The target is an archease domain-containing protein from an Acidobacteriota bacterium.

Target sequence: MFEIIDHIADVRLRVRASSLQELFADAMRGMFAVMHAQPGETRVEHSVVVHEAADTTSLLVDFLNEVLHRAHVAHEMFDAAHFTRLDATSCEATLSGFASATFDEDVKAVTYHEAEVHKTGDEWTTMLVFDI

Starting minibinder: HSEEEEARERFILFQGIRLQERALELLYKAKKLVVRLESPEAKALLARIEALIAEVNAQDPEDYPSAEDFRAEMLAYLREAEAIHREAERIKAQ

Predicted structure:
């Protein structure tokens, strides 16, 4: 006897930025674009803190999973991030966005596998994988 | 109302499971770094790693009052695993 188990689809996002702050902000915006997020009318702010991640790639994935968690529990989306701290393994940010957001695509999580942050010269790049 | 709430709860539960898996991944990476080291410091960390692996593996979402409570605890385990992994790297680099 055998059973075919359905394959979980994923979505990949490439981000390029001139600073680590912009890499994180654009990754966040890209995640909401994958979700097809639509804003409500009311502006909101939300704070995210991640301390002592395993490395910078893990920091980005940790950050995005906290943002995704907030999006799910509060029905919010964010289009800007102001970092009061961002180093190789820690970040502190105030996110700005909208309440009453809706999402046409379900992103369940941001995965650690195949994620990789690189800096080459003055450019930051990453590949990210979202569980759908 | 209830279908949307159930879907949100499943998303939170899924995130908790992913955090649990990541915590275990980091603990096994930390174990690999120190398992062959003979210093008392390395041996002490190895014992802590093995105890925490067993503890994290024992976690069952059904034992929690909610998916949010489960996710929060798995996130706490992930933070602990990250700290242990950094400590293992420090010891290995000595």
């Amino acid at each position: 006897m055998f059973e075919i188990i359905d394959h979980i689809a994923d979505v990949r996002l490439r981000v390029r930025a001139s600073s680590l702050q912009e890499l994180f902000a654009d990754a966040m915006r890209g995640m909401f674009a994958v979700m097809h997020a639509q804003p409500g009318e009311t502006r909101v702010e939300h704070s995210v803190v991640v301390h002592e991640a395993a490395d910078t790639t893990s920091l980005l994935v940790d950050f995005l999973n906290e943002v995704l968690h907030r999006a799910h529990v509060a029905h919010e989306m964010f289009d800007a991030a102001h970092f009061t701290r961002l180093d190789a393994t820690s970040c502190e940010a105030t996110l700005s966005g909208f309440a009453s957001a809706t999402f046409d695509e379900d992103v369940k999580a941001v995965t650690y596998h195949e994620a990789e942050v690189h800096k080459t010269g003055d450019e930051w790049t990453t590949m990210l994988v979202f569980d759908i | 109302h209830s279908e949307e709430e159930e879907a949100r709860e499943r998303f939170i539960l899924f995130q908790g499971i992913r955090l649990q898996e990541r915590a275990l991944e980091l603990l096994y990476k930390a174990k690999k770094l120190v398992v062959r080291l003979e210093s008392p410091e390395a041996k002490a960390l190895l014992a802590r790693i093995e105890a925490l692996i067993a503890e994290v593996n024992a976690q069952d979402p059904e034992d929690y009052p909610s998916a949010e409570d489960f996710r929060a605890e798995m996130l706490a385990y992930l933070r602990e695993a990250e700290a242990i992994h950094r400590e293992a790297e420090r010891i290995k680099a000595q």

All structures and outcomes here were computed, with the effect of each mutation inferred from a predicted complex and never measured.

## F14->H

F14, in the binder's first helix, lay against target residues K108, A109 and D131. The F14->H variant was predicted to bind better than the starting design and became the reference. The histidine made no consistent contact, but the binder shifted, bringing its F11 against the target's L68 and H69 and its R18 against A109. Removing a large hydrophobic ring from a largely charged patch may have let the helix settle more favorably.

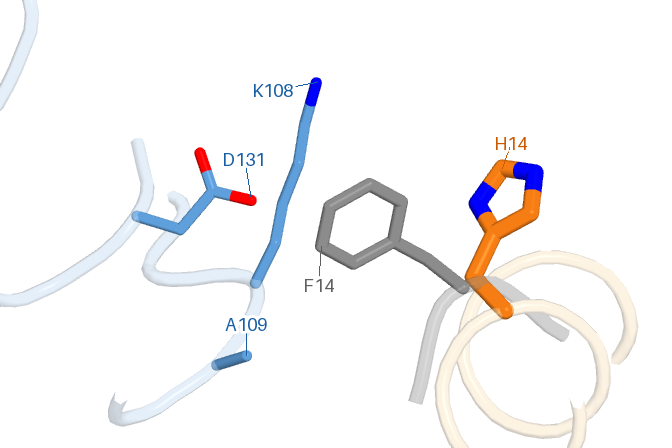
F14->H beside target K108, A109 and D131, with the old side chain in gray, the new one in orange and target residues in blue. The close-ups each come from a single predicted structure, whose polar contacts are dashed; only those that persist from model to model count as bonds in the text.

## E68->F

E68, in the binder's third helix, formed a hydrogen bond with the target's H69. Given E68->F, the binder was expected to bind far worse, so the glutamate stayed. The variant could not be placed reliably on the target. Phenylalanine cannot replace that hydrogen bond, and its bulk may also have been hard to accommodate.

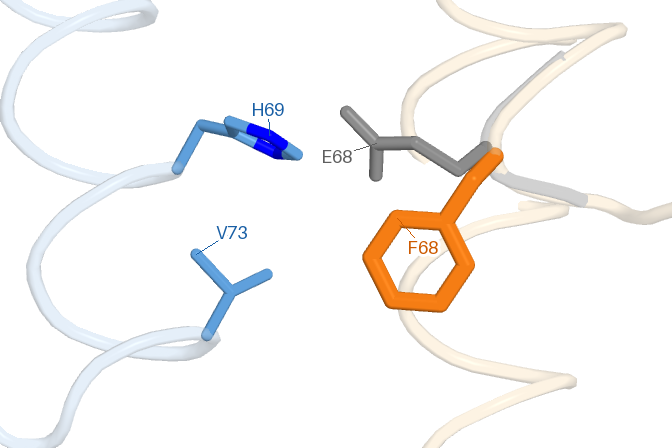
E68->F overlaid on the reference pose, with target H69 and V73.

## E82->D

Binder E82, also in helix 3, rested against the target's A53, with its carboxylate near the like charge of D62. Set against the reference, the E82->D variant was a weaker predicted binder and was discarded. Its binding mode was uncertain. Aspartate keeps the negative charge and is a poorer helix former, so it plausibly added a cost without relieving the repulsion.

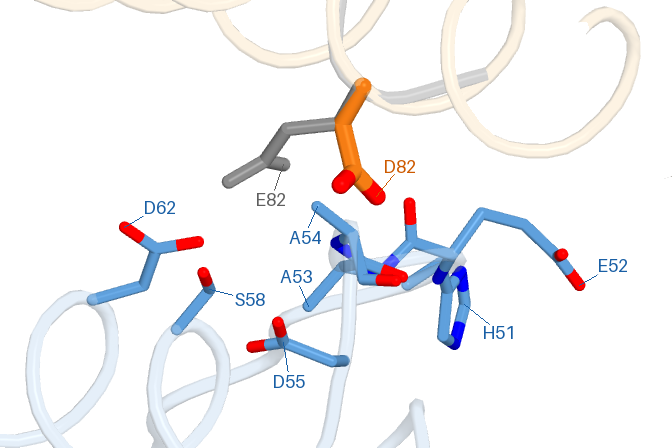
E82->D overlaid on the reference pose, with nearby target residues including A53 and D62.

## R8->E

In the reference, R8 of binder helix 1 was hydrogen-bonded to the target's H75. Introducing R8->E improved predicted binding, and the mutation was carried forward. The glutamate lay against target V73 instead. The hydrogen bond was apparently dispensable, though this small exchange of contacts does not explain the gain.

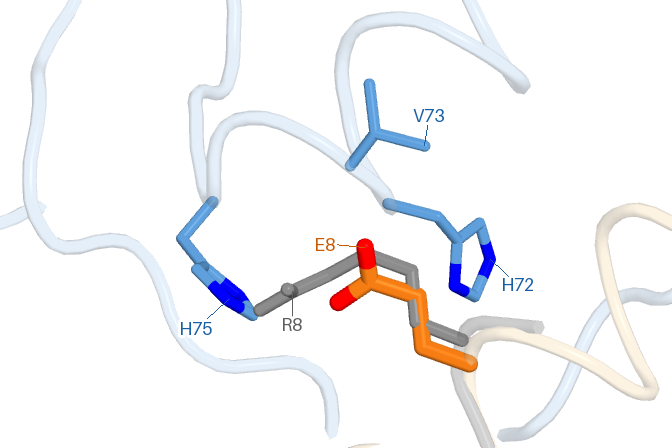
R8->E with target H72, V73 and H75.

## L19->Q

L19, in binder helix 1, only grazed the target's Y112. With L19->Q, expected affinity fell far below that of the reference, and leucine was retained. No dependable arrangement of the complex emerged. So light a contact hardly accounts for the loss; the leucine may instead support the binder's own helical packing, which a polar amide would do poorly.

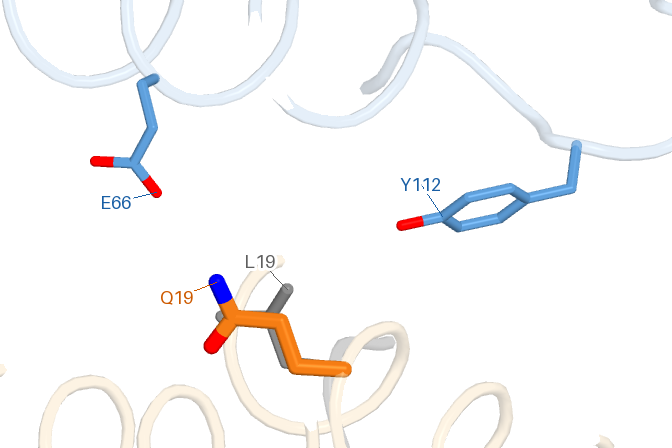
L19->Q with target E66 and Y112.

## L78->Y

L78, in binder helix 3, made marginal contact with target D62 and Y112. The L78->Y variant was modelled as binding worse and was dropped. The binder adopted a different pose, in which the tyrosine had no lasting contact with the target. The larger ring may not have fitted the space that leucine occupied in the earlier arrangement.

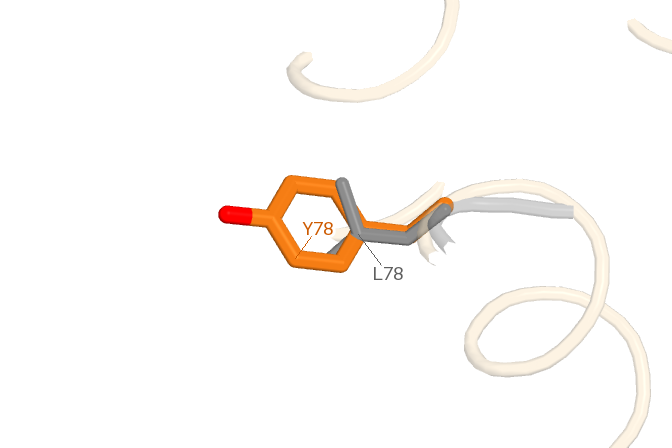
L78->Y with the earlier binder superposed on the new pose, and no target residue near enough to be drawn.

## E82->Q

Binder E82 now touched both A53 and A54 of the target and was still close to D62. Given E82->Q, the binder was predicted to bind far worse, and the reference stood. The prediction did not settle on a trustworthy complex. Glutamine removes the charge at nearly the same size, so neutralizing this position was apparently not enough while a long polar side chain remained.

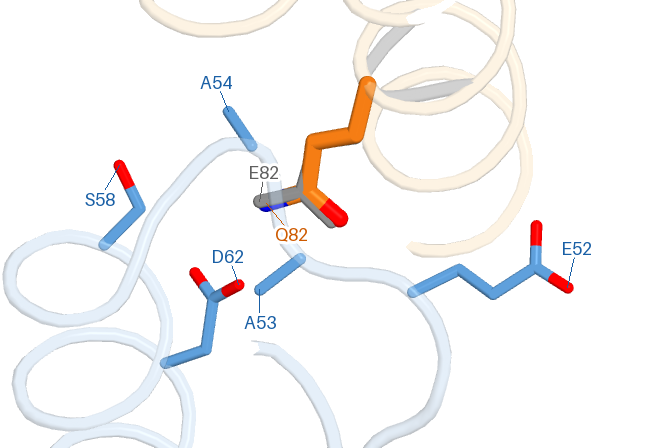
E82->Q overlaid on the reference pose, with target E52, A53, A54, S58 and D62.

## H85->Y

H85, late in binder helix 3, just brushed the target's A54. The H85->Y variant was a stronger predicted binder than the reference and replaced it. Tyrosine packed properly against A54, while the neighboring binder residue R86 came against target T89 and formed a hydrogen bond with it. The larger ring probably covered the exposed alanine better and steadied this end of the helix.

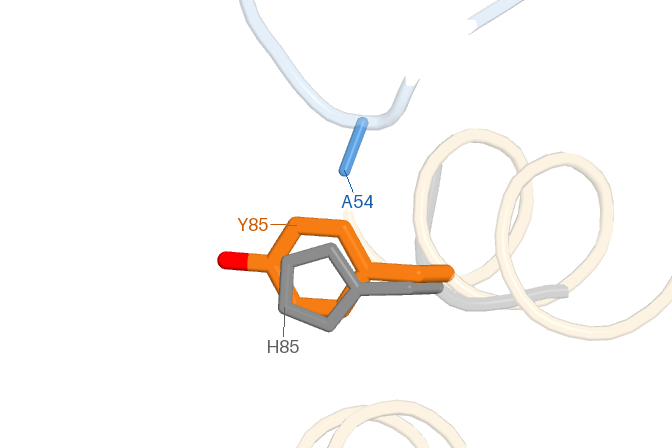
H85->Y with target A54.

## E82->A

In the new reference, binder E82 still lay against target A53 and near the carboxylate of D62. Introducing E82->A greatly improved predicted binding, and this variant became the reference. The alanine nestled against target E52 and A53. Binder R79 and A83 also gained contact with E52, while R86 lost its packing there. Unlike aspartate or glutamine, alanine removes both charge and polar bulk, which likely let the helix sit snugly against this loop.

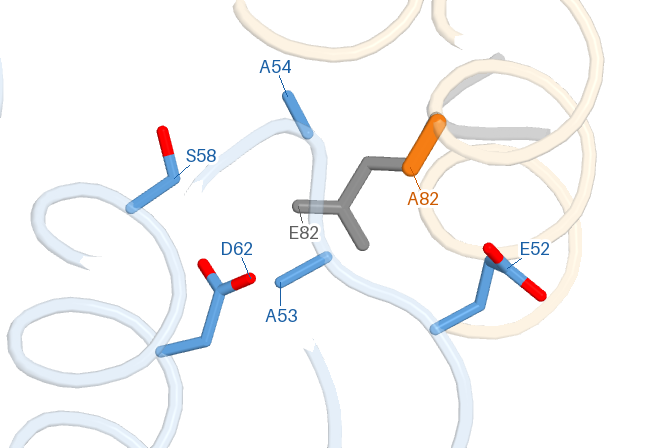
E82->A with target E52, A53, A54, S58 and D62.

## E8->Y

The glutamate at binder position 8 leaned on the target's V73. With E8->Y, computed affinity was lower than for the reference, so glutamate was kept. Tyrosine also reached V73, but binder I12 lost its contact with that valine and L75 parted from target E66. Binder R79 gained a hydrogen bond to the E52 backbone. The ring may have nudged the binder out of position; both tyrosine and arginine are bulkier than the glutamate favored here.

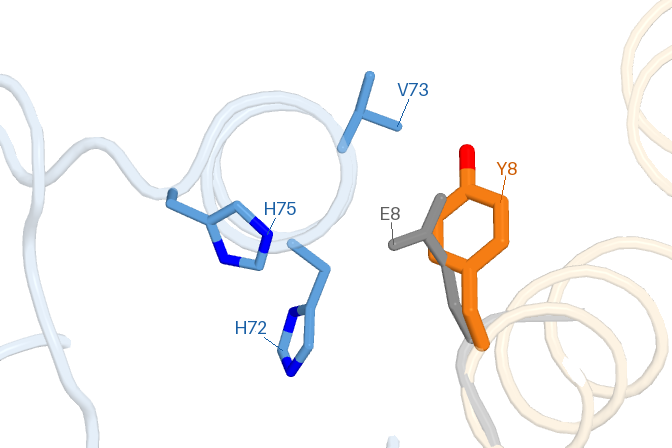
E8->Y with target H72, V73 and H75.

## Y85->M

Binder Y85 covered the target's A54. The Y85->M variant was expected to bind worse and was set aside. Methionine held no consistent contact, and the helix rearranged against the loop. Binder A82 and A83 left target E52 and L75 left E66, while A82 met A54 and R86 engaged E52 and the A53 backbone. A flexible hydrophobic chain, like the smaller histidine, seemed a poor substitute for tyrosine's broad, rigid face.

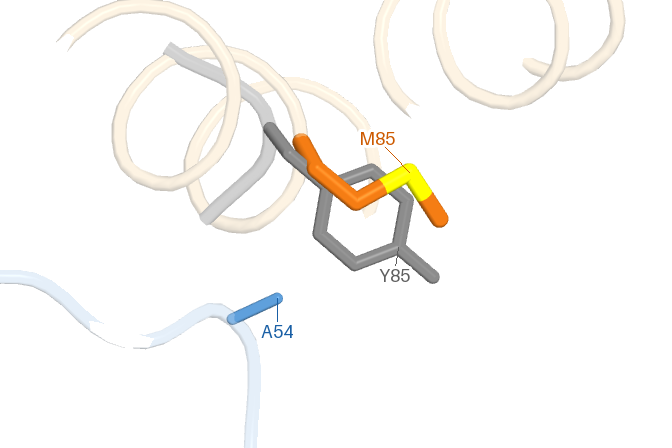
Y85->M with target A54.

## R18->E

R18, in binder helix 1, lay against target A109 and formed a salt bridge with D131. Given R18->E, the binder was predicted to bind far worse, and arginine stayed. The new carboxylate sat close to D131, and the distant hydrogen bond from binder R86 to target T89 disappeared. Turning an attractive charge pair into a repulsive one is the most likely cause.

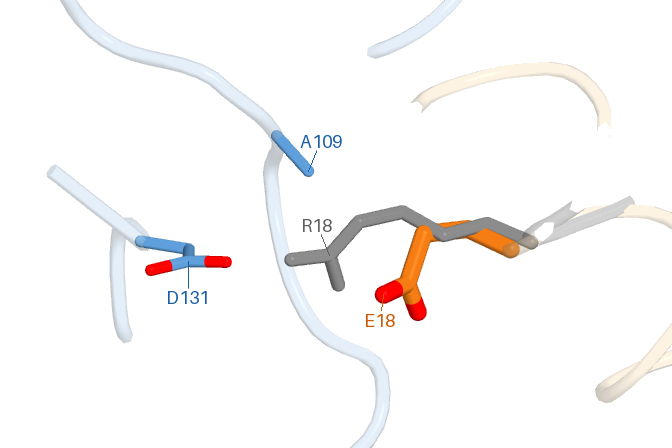
R18->E with target A109 and D131.

## R79->E

R79, in binder helix 3, ran along target H51 and E52 and made a salt bridge with D62. Against the reference, the R79->E variant was a far weaker predicted binder and was rejected. Its placement on the target was unreliable. A glutamate here would forfeit the salt bridge and add negative charge near E52, D62 and E66, a surface that appears to need a positive partner.

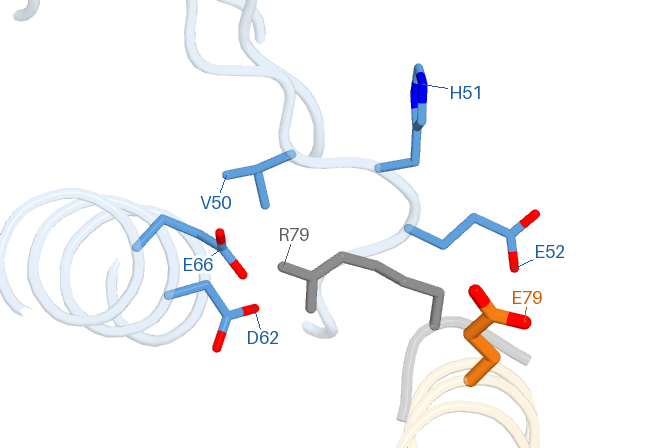
R79->E overlaid on the reference pose, with target V50, H51, E52, D62 and E66.

## E4->D

E4, near the binder's N terminus, had no persistent contact with the target. Introducing E4->D left predicted binding about the same, and the reference was unchanged. Aspartate likewise stayed out of the interface. A swap that preserves charge outside the binding surface would be expected to matter little.

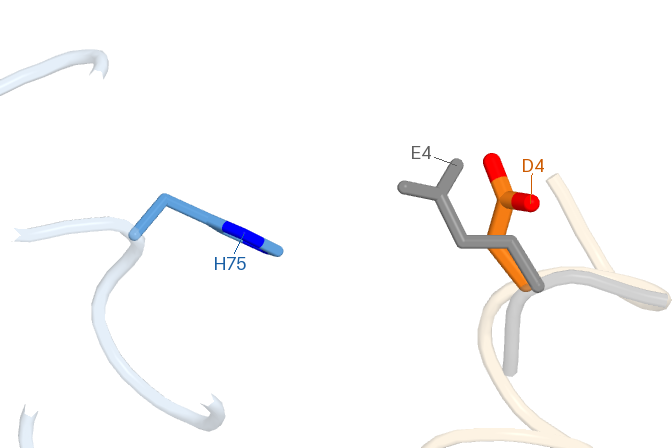
E4->D with target H75.

## A83->E

A83, in binder helix 3, sat against the target's E52. With A83->E, modelled affinity fell relative to the reference, and alanine was retained. The glutamate only skimmed E52. Binder A82 moved from E52 to A54, L75 lost target E66, and R86 traded its hydrogen bond with T89 for contacts with E52 and the A53 backbone. A longer, acidic side chain facing a glutamate probably disturbed the close fit against the loop.

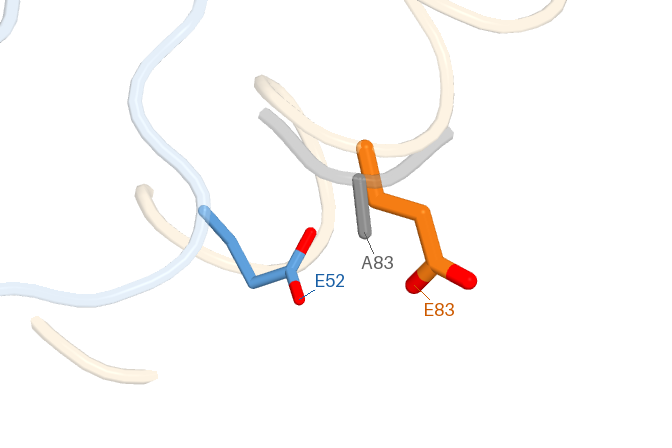
A83->E with target E52.

## A82->L

Binder A82 was tucked against target E52 and A53. The A82->L variant was predicted to bind far worse and was dropped. The binder took up another pose, with the leucine against target A54 and D55. Since aspartate, glutamate, glutamine and leucine all fared worse than alanine, small size seemed to matter here, and hydrophobicity alone could not stand in for it.

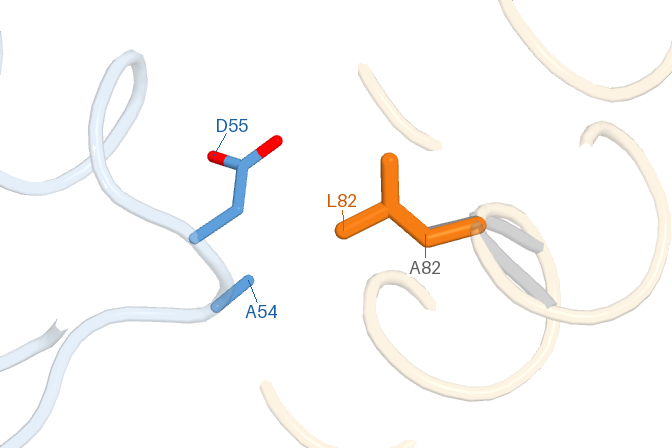
A82->L with the earlier binder superposed on the new pose, showing target A54 and D55.

## R71->G

R71, in binder helix 3, formed a salt bridge with target E66 and lay against H69. Given R71->G, the binder was expected to bind far worse, and the reference was kept. No convincing bound arrangement was found. Glycine removes both interactions and tends to destabilize helices, and this variant could not separate those possible causes.

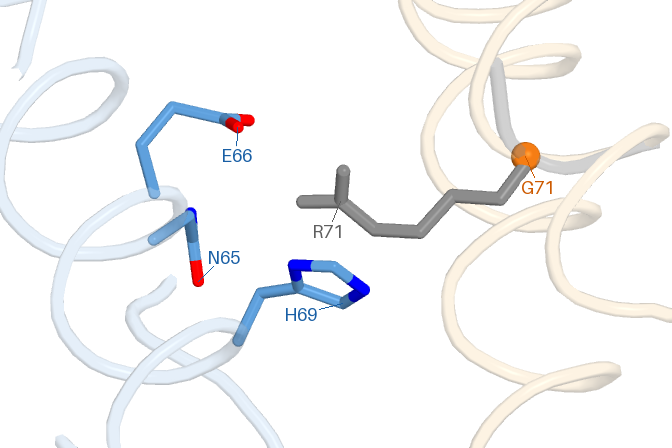
R71->G overlaid on the reference pose, with target N65, E66 and H69.

## The final design

The best design carried R8->E/F14->H/E82->A/H85->Y. It was predicted to bind far better than the starting design, with a confidently modelled interface.

Final sequence: HSEEEEAEERFILHQGIRLQERALELLYKAKKLVVRLESPEAKALLARIEALIAEVNAQDPEDYPSAEDFRAEMLAYLREAAAIYREAERIKAQ

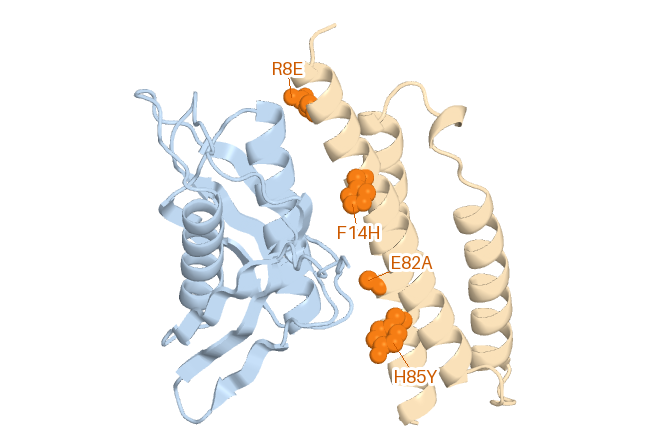
The final complex, with the target in pale blue, the binder in pale orange and the side chains that differ from the start as orange spheres.

## What the target wants

The predictions favor positive side chains facing the target's acidic residues: binder R18 with D131, R71 with E66 and R79 with D62. Reversing the charge at 18 or 79, or placing glycine at 71, was very costly. Binder E68, hydrogen-bonded to target H69, was also much preferred to phenylalanine.

Against the target's E52 to A54 loop, they favor a close fit, with alanine at binder positions 82 and 83 and a tyrosine at 85 to cover A54. Acidic residues at 82 and 83 are best avoided, as are longer neutral ones at 82. Elsewhere on the binder, histidine was preferred to phenylalanine at 14, and glutamate to arginine or tyrosine at 8. Leucines 19 and 78 appear worth keeping despite their slight contact with the target.

The rest of the modelled interface was never mutated, so its preferences are less certain. Binder F11 lay against target L68, H69, H72 and K108, while I12 met V73, L26 met A54 and L75 met E66. Binder Q15 formed a hydrogen bond with the target's K108 backbone, and R22 formed one with S58 while resting on Y112. In the final model, binder R86 lay against A54, paired with E52 and was hydrogen-bonded to T89, in keeping with a target that favors arginine along its acidic surface.